# Side-chain requirements of a minibinder against ribonuclease VapC

The starting design is a 91-residue helical minibinder that rests its first two helices against ribonuclease VapC from Luteitalea. All structures and changes in binding described here are computed from modelled interfaces, and none is measured.

Target sequence, possibly a single domain of the protein: MTTPVHLDTSFLVRSVCPENVEAASLLEWLEQGRPVMISAMVWAEFLCGPLTDGQRTLAMQVVGEPVAVGGREAELAARLYNTSGRRRGSLADCLIAAAAIEGGAPLATADNSFARFADAGLLLA

Starting binder: MFREFEEFLEDLFSDIFSGPFDASQRVYVRLLAQAIKRAWRREFGTPLPDFDEELFERELRRARGSPEDARKLLRRLLRFFARAAERLRRR

Backbone model:
Amino acid sequence: MTTPVHLDTSFLVRSVCPENVEAASLLEWLEQGRPVMISAMVWAEFLCGPLTDGQRTLAMQVVGEPVAVGGREAELAARLYNTSGRRRGSLADCLIAAAAIEGGAPLATADNSFARFADAGLLLA
Amino acid sequence: MFREFEEFLEDLFSDIFSGPFDASQRVYVRLLAQAIKRAWRREFGTPLPDFDEELFERELRRARGSPEDARKLLRRLLRFFARAAERLRRR
């Protein structure tokens, strides 16, 4: 039984471009049968980017249904925001981290700034 | 139905490999295989029957750098999957 892994937006974007190491990591997890998950916040941010039809279609099939952002995730995200410096524009990152923490899964990310949530329980993959 | 799976394959193949077939392209081909298997299960509820990932990789490698050959491969795959879907309906 393998624990799931959550992806943030940076990781997902890089993973659908074959030249990036994130694509190899994603493939390894899929082949091992490890659940790969994303928050609905990640899905929204991903779809706002300049994607080809093939990239969007690939991502949709391999990460499955995005995890909803409910009240628990929202409350935790607010706590992360309030205790990590209230950085302008960081609420999306806080929601993404909260989804991973609430789901009991490490977060795979290419964004070093997520390390600031480690004391609140975020594990990095 | 199969029409939705067909549209999925066309979208997935919209990105044609254009460079040398190196390690990054092999990762991408295997990701494509994962996407195809998951899309089939989502559409039909069963594992994809008789899908040979090694043959799939070899066929894509042969078609690299040729959008026309990639389109020919897509048409062959669509015929293969159409037959597989028809067999499921008869059971």
């Amino acid at each position: 039984m393998t624990t799931p892994v959550h992806l943030d937006t940076s990781f997902l974007v890089r993973s659908v471009c074959p030249e990036n190491v994130e694509a190899a990591s994603l493939l390894e997890w899929l082949e091992q049968g490890r659940p790969v998950m994303i928050s609905a916040m990640v899905w929204a941010e991903f779809l706002c980017g300049p994607l080809t039809d093939g990239q969007r279609t690939l991502a949709m099939q391999v990460v499955g249904e995005p995890v909803a952002v409910g009240g628990r995730e929202a409350e935790l995200a607010a706590r992360l925001y309030n205790t990590s410096g209230r950085r302008r524009g960081s609420l999306a990152d806080c929601l993404i981290a909260a989804a991973a923490i609430e789901g009991g899964a490490p977060l795979a990310t290419a964004d070093n700034s997520f390390a600031r949530f480690a004391d609140a329980g975020l594990l990095l993959a | 139905m199969f029409r939705e799976f067909e549209e999925f394959l066309e979208d997935l193949f919209s990105d044609i490999f254009s460079g040398p077939f190196d390690a990054s392209q092999r990762v991408y081909v295997r990701l494509l295989a994962q996407a195809i298997k998951r899309a089939w299960r989502r559409e039909f509820g069963t594992p994809l029957p008789d899908f040979d990932e090694e043959l799939f990789e070899r066929e894509l490698r042969r078609a690299r750098g040729s959008p026309e050959d990639a389109r020919k491969l897509l048409r062959r795959l669509l015929r293969f999957f159409a037959r597989a879907a028809e067999r499921l309906r008869r059971r």

On binder helix 1, F8, D11 and L12 lie around target T57, L58 and Q61, and D15 hydrogen-bonds to target T52. On helix 2, V27 and L31 cover a nonpolar patch formed by target A23, A24, L26, L27 and L58. R30 pairs with target E31, and the far end of the helix reaches target Q61 and V62.

Each step mutates the parent, meaning the best design so far, and its mutations are discarded unless stated otherwise. Residues belong to the binder unless labelled as the target's.

## Helix 2 and its neighbors

Step 1 introduces S24→G + Q25→K + A35→K. Loop residues S24 and Q25 graze target P18, while A35 lies just against target L58, Q61 and V62. The predicted loss is large, and the binder can no longer be placed reliably. A long, charged lysine may fit poorly where alanine faced the target helix, although the loop mutations could contribute.

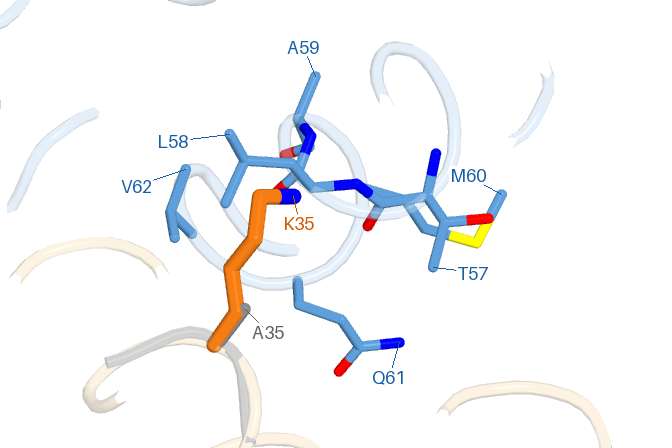
A35→K overlaid on the parent's pose near target L58, Q61 and V62, with the old side chain gray, the new one orange and target residues blue. Only one of the repeated predictions is pictured each time, with dashes for its possible hydrogen bonds; the text goes by what most predictions agree on, which may be fewer bonds.

In step 2, M1→R + S24→L + V27→T alters the free N-terminus, the loop serine and a valine lying against target A23, A24 and L27. The combination is computed to be unfavorable. R1 and L24 make no lasting contact, T27 gives up target A23, and L12 leaves target T57 and L58. Threonine's hydroxyl plausibly suits this nonpolar patch less well than valine's methyl.

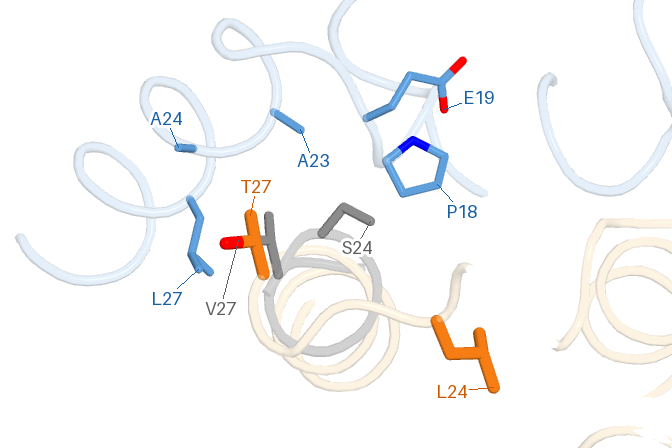
V27→T and S24→L, with target P18, E19, A23, A24 and L27.

Step 3, D15→N + A35→L + R42→L, replaces the hydrogen-bond partner of target T52 and two residues that skim target Q61. A large predicted loss follows. No dependable binding mode emerges, so removal of charge at 15 or 42 cannot be separated from possible crowding at 35.

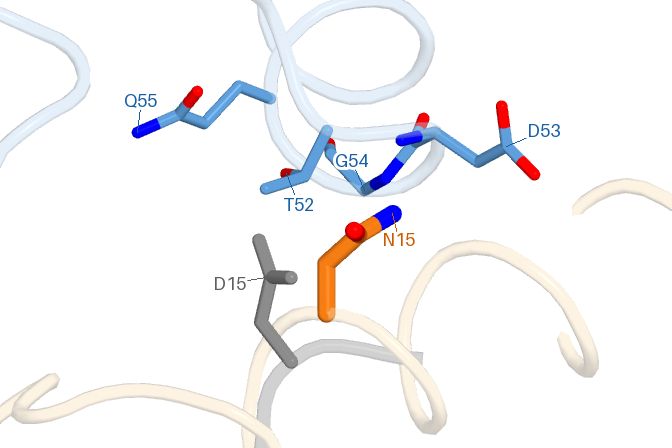
D15→N superimposed on the parent's pose beside target T52, D53, G54 and Q55.

Step 4 makes S24→G + R30→H + L31→K. Besides the lightly engaged serine, it changes the salt bridge to target E31 and the leucine seated among target A23, L26, L27 and L58. It is computed to be strongly unfavorable, with the binder's position left uncertain. Burying a lysine among leucines is probably costly, and the mostly neutral histidine is a poor partner for glutamate.

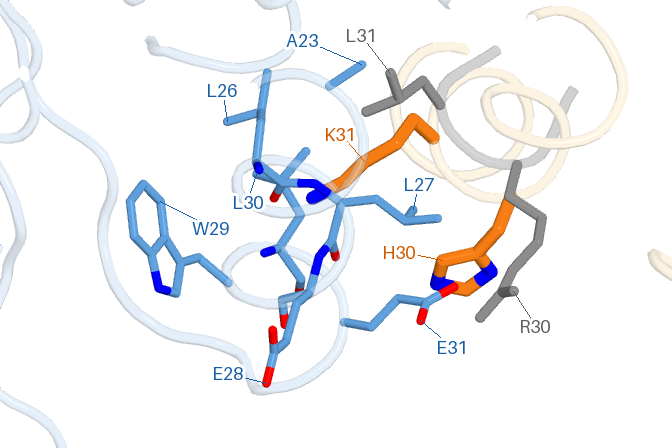
L31→K and R30→H laid onto the parent's pose, with target A23, L26, L27 and E31.

Y28→W + L31→T + L32→I constitutes step 5. Y28 contacts target P18 and L58, L31 occupies the nonpolar patch, and L32 brushes target L58. The result is a predicted loss. W28 adds target V16, but T31 only skims the surface, suggesting that a short polar residue cannot supply leucine's packing.

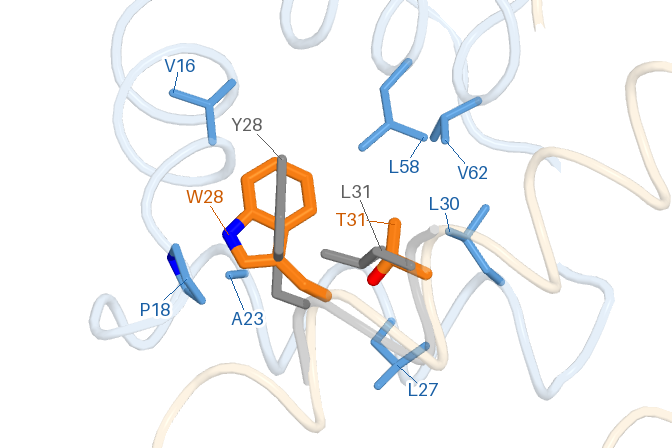
L31→T and Y28→W among target V16, P18, L27, L30 and L58.

## The surface from target T52 to V62

Step 6 combines F8→I + F17→I + R38→K. F8 rests on target T57 and Q61, F17 has no persistent target contact, and R38 lies against target V62. The predicted gain is large, and all three mutations pass into the new parent. I8 keeps the same partners and K38 adds target Q61, while Y28 loses target L58. These modest shifts hardly explain so large an effect; better packing within the binder is possible, but no mutation can be credited alone.

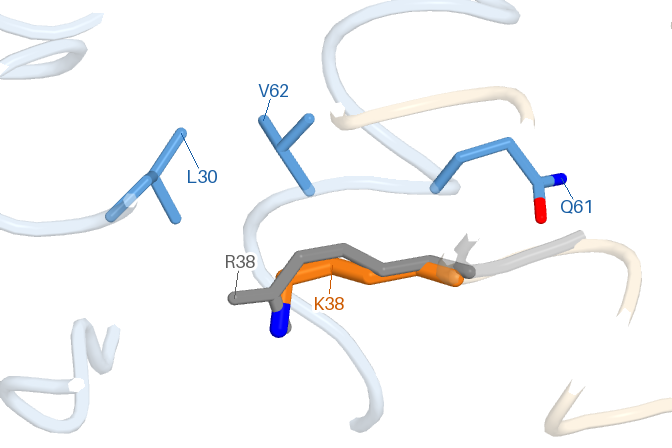
R38→K beside target L30, Q61 and V62.

Step 7 applies D15→E + R30→K + A39→V to residues that engage target T52, target L27 and E31, and target Q61, respectively. It is computed to be strongly unfavorable. E15 and V39 retain their contacts, but K30 forms no salt bridge, I8 loses target T57, and A35 loses target Q61. The missing ion pair may matter, and the added bulk at 15 and 39 may displace the helices.

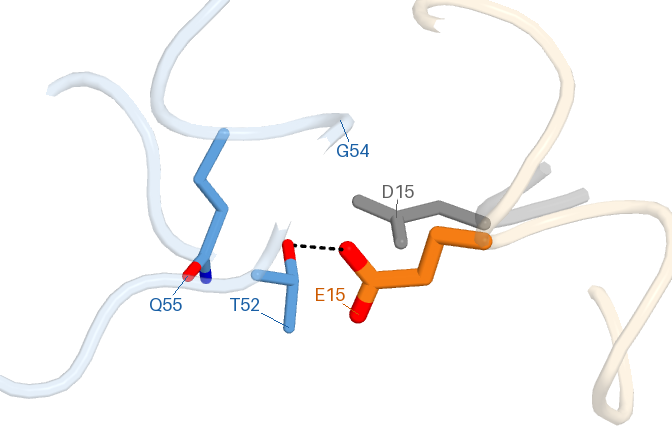
D15→E with target T52, G54 and Q55.

In step 8, the mutations are I8→A + L31→Q + R42→W. In this parent, I8 touches target T57 and Q61, L31 meets target L26, L27 and L58, and R42 hydrogen-bonds to the side chain and backbone of target Q61. A large loss is predicted. A8 and W42 keep only glancing contact, while Q31 bonds to the backbone of target S15 and A23. The new bonds apparently fail to repay the lost packing and arginine bonds.

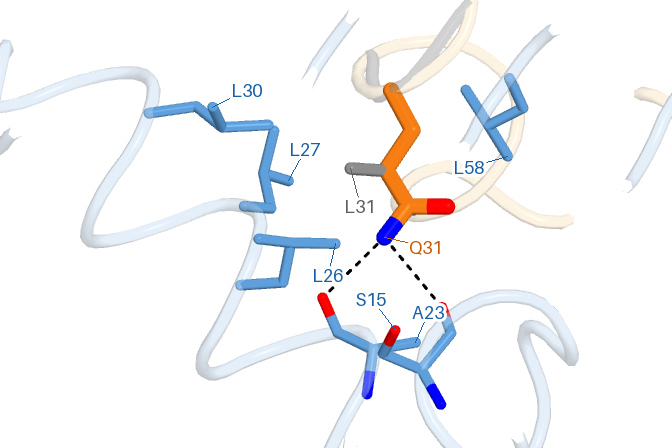
L31→Q among target S15, A23, L26, L27 and L58.

Step 9, Y28→R + K38→A + R42→E, changes the tyrosine on target P18 and both basic residues around target Q61 and V62. This set is computed to be unfavorable. R28 still touches target P18, but A38 no longer reaches target V62 and E42 disengages. A weaker hold at the end of helix 2 is the likeliest cause.

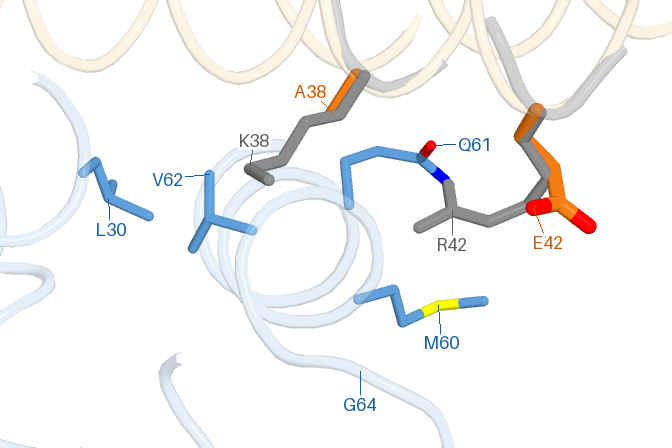
K38→A and R42→E near target M60, Q61, V62 and G64.

## The central leucine patch

Step 10 brings R30→Y + L31→F + Q34→R. R30 pairs with target E31, L31 sits on the leucine patch, and Q34 lies against target L30. The outcome is a large predicted loss, without a trustworthy model of the complex. Tyrosine cannot form the salt bridge, and reshaping three neighboring side chains may spoil the fit.

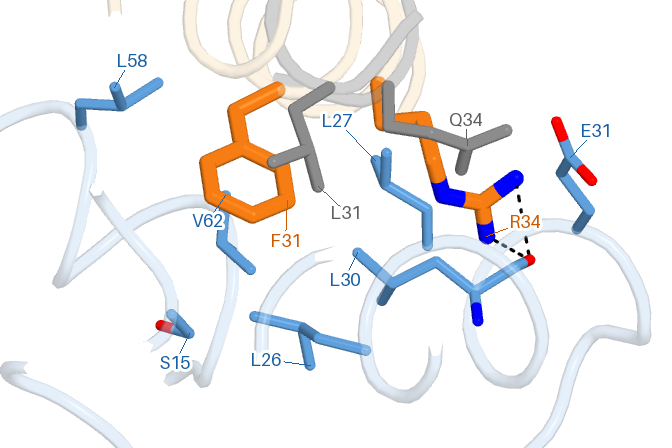
L31→F and Q34→R with target L26, L27, L30, E31 and L58.

Step 11 uses L31→Y + A35→Q + R42→K, changing the same leucine and two residues in contact with target Q61. It is computed to be strongly unfavorable, and the binder finds no well-defined position. Larger, more polar groups at 31 and 35 may be hard to bury, although no contacts are available to confirm this.

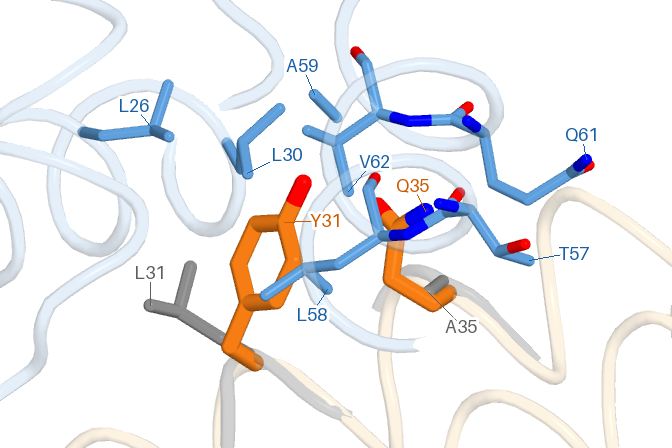
L31→Y and A35→Q overlaid on the parent's pose near target L26, L30, L58, Q61 and V62.

## Helix 1 and the target loops

Step 12 is L12→K + D15→S + R42→E. L12 covers target T57 and L58, while D15 and R42 bond to target T52 and Q61, respectively. The predicted loss is large. K12 moves to target Q61, S15 bonds to target D53 and T57, I16 joins the interface, and I8 and E42 lose their contacts. Helix 1 appears to slide, perhaps because lysine is ill suited to leucine's nonpolar site.

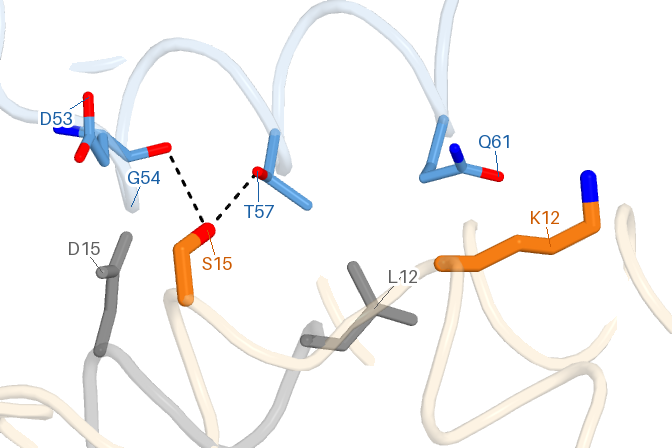
D15→S and L12→K, with the parent laid onto the new pose beside target D53, G54, T57 and Q61.

Step 13 makes D11→L + S18→A + Y28→R. D11 contacts and bonds to target T57 but lies near the similarly charged target D53; S18 has no regular partner, and Y28 rests on target P18. The combination is computed to be favorable and becomes the parent. L11 still covers target T57, and R28 bonds to the backbone of target S15 and C17. D15 adds contact with target G54 and a bond to the backbone of target Q55, while P20 meets target T52. Relief of charge repulsion and the new bonds probably both help. Y28→R also appears in step 9 without those bonds, so its value may depend on context.

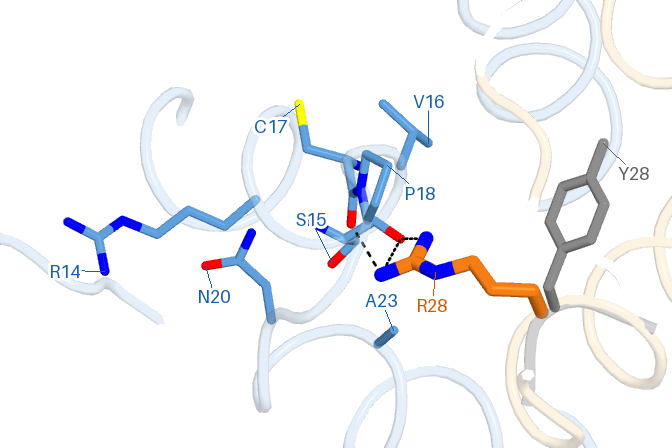
Y28→R beside target S15, V16, C17 and P18.

## Positions behind the interface

In step 14, F5→L + E59→N + A85→G affects helices 1, 3 and 4 at sites with no sustained target contact. A large predicted loss results. The new residues also stay off the target, yet D15 loses its bonds to target T52 and Q55, despite added packing nearby. The effect seems indirect, possibly through altered internal packing or glycine's tendency to weaken helices.

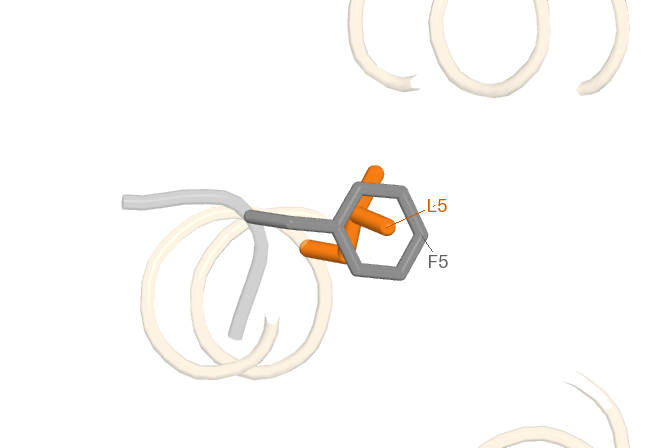
F5→L, with no target residue near enough to be shown.

Step 15, I16→V + W40→F + E57→V, likewise involves residues that do not engage the target. It is computed to be unfavorable. L11 gains target D53, but D15 releases target G54 and Q55, and P20 leaves target T52. Smaller side chains at 16 and 40 may support the binding helices less well, though direct contacts offer no explanation.

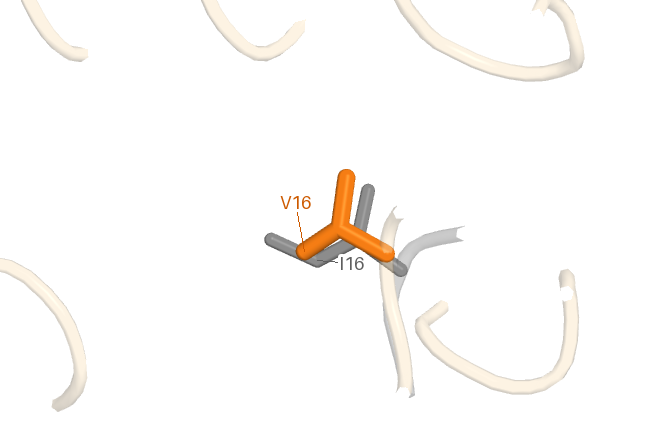
I16→V, with no target residue within drawing range.

Step 16 introduces L32→M + W40→F + E68→R, where only L32 reaches the target, lightly touching its L58. The model predicts a loss. M32 remains marginal; R28 and L31 gain target L58, but R28 forfeits its backbone bonds and P20 loses target T52. The added packing seems a poor exchange for those interactions.

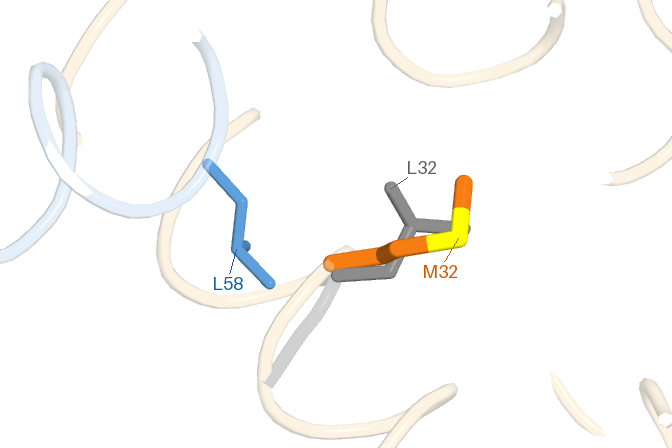
L32→M next to target L58.

## The connecting loop and adjoining helices

Step 17 combines Q25→F + L31→N + L32→A. Q25 bonds to the backbone of target E19, L31 covers target A23, L26 and L27, and L32 grazes target L58. The variant is computed to be strongly unfavorable and has no reliable placement. Phenylalanine has no hydrogen-bonding side chain, and asparagine probably leaves the nonpolar patch poorly covered.

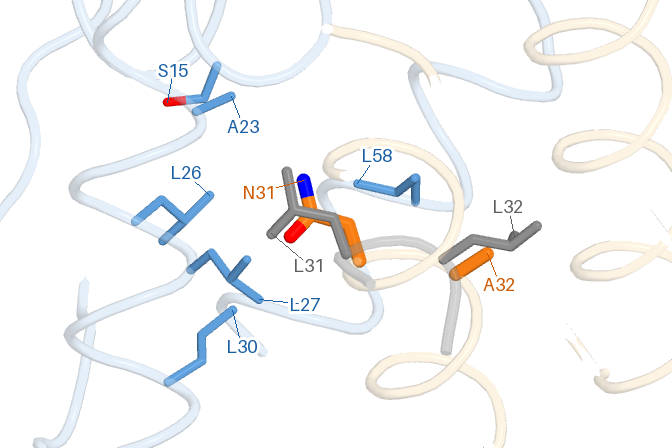
L31→N and L32→A superimposed on the parent's pose, with target A23, L26, L27 and L58.

Step 18 applies P20→D + D22→A + L77→V. P20 touches target T52, D22 sits near the like charge of target E19, and L77 lies off the interface. A predicted loss follows. A22 meets target P18, but D20 disengages, D15 loses target G54 and Q55, and binder E53 approaches the acidic target E31. Removing proline may loosen the loop enough to outweigh any relief of repulsion at 22.

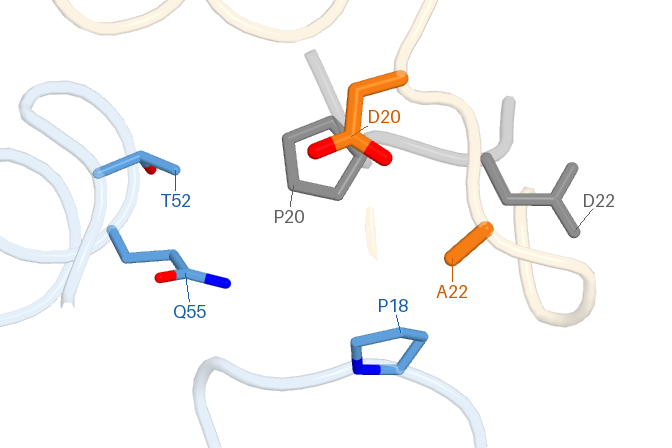
P20→D and D22→A with target P18, T52 and Q55.

In step 19, L11→Y + D15→Y + L31→F replaces the residues on target T57, target T52, G54 and Q55, and the nonpolar patch, respectively. The predicted loss is large. Both tyrosines find backbone hydrogen bonds and F31 covers the patch, but Y15 and P20 lack contact with target T52, and V27 shifts from target A23 and A24 to target P18. The rings appear to make their contacts at the expense of the parent's overall fit.

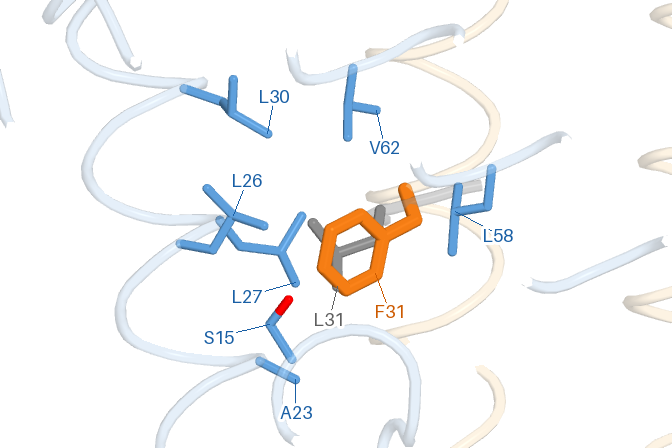
L31→F among target A23, L26, L27, L30 and L58.

## The complete interface

The best design comes from step 13 and carries F8→I + D11→L + F17→I + S18→A + Y28→R + R38→K. It shows a large predicted gain over the start, and its interface is modelled with confidence.

Final binder: MFREFEEILELLFSDIIAGPFDASQRVRVRLLAQAIKKAWRREFGTPLPDFDEELFERELRRARGSPEDARKLLRRLLRFFARAAERLRRR

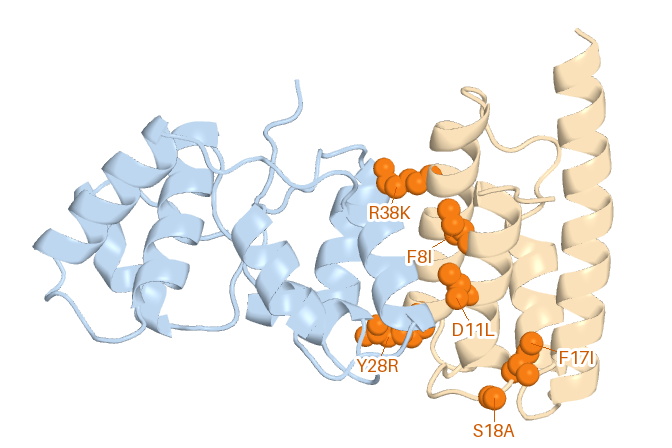
The final complex, with the target pale blue, the binder pale orange and side chains that differ from the start as orange spheres.

Because every step changes several residues, preferences at single positions remain inferences. The predictions favor an aliphatic center: I8, L11 and L12 along the helix bearing target T57, and V27 and L31 on target A23, A24, L26 and L27. Every variant replacing L31, whether with a polar, charged or aromatic residue, shows a predicted loss. Small alanines appear to suit positions 35 and 39, close against target Q61.

Around this center, the predictions favor specific polar anchors. These are aspartate at 15 for target T52 and Q55, glutamine at 25 for the backbone of target E19, and arginines at 28, 30 and 42 for the backbone of target S15 and C17, target E31 and target Q61, respectively. A long side chain such as lysine at 38 reaches target V62, and proline at 20 rests on target T52.

The predictions weigh against charge in the nonpolar center, bulk at 35 and, more tentatively, an acid at 11 beside target D53. They also favor preserving the supporting fold, including F5, W40 and A85, since mutations away from the target can cost the interface its hydrogen bonds.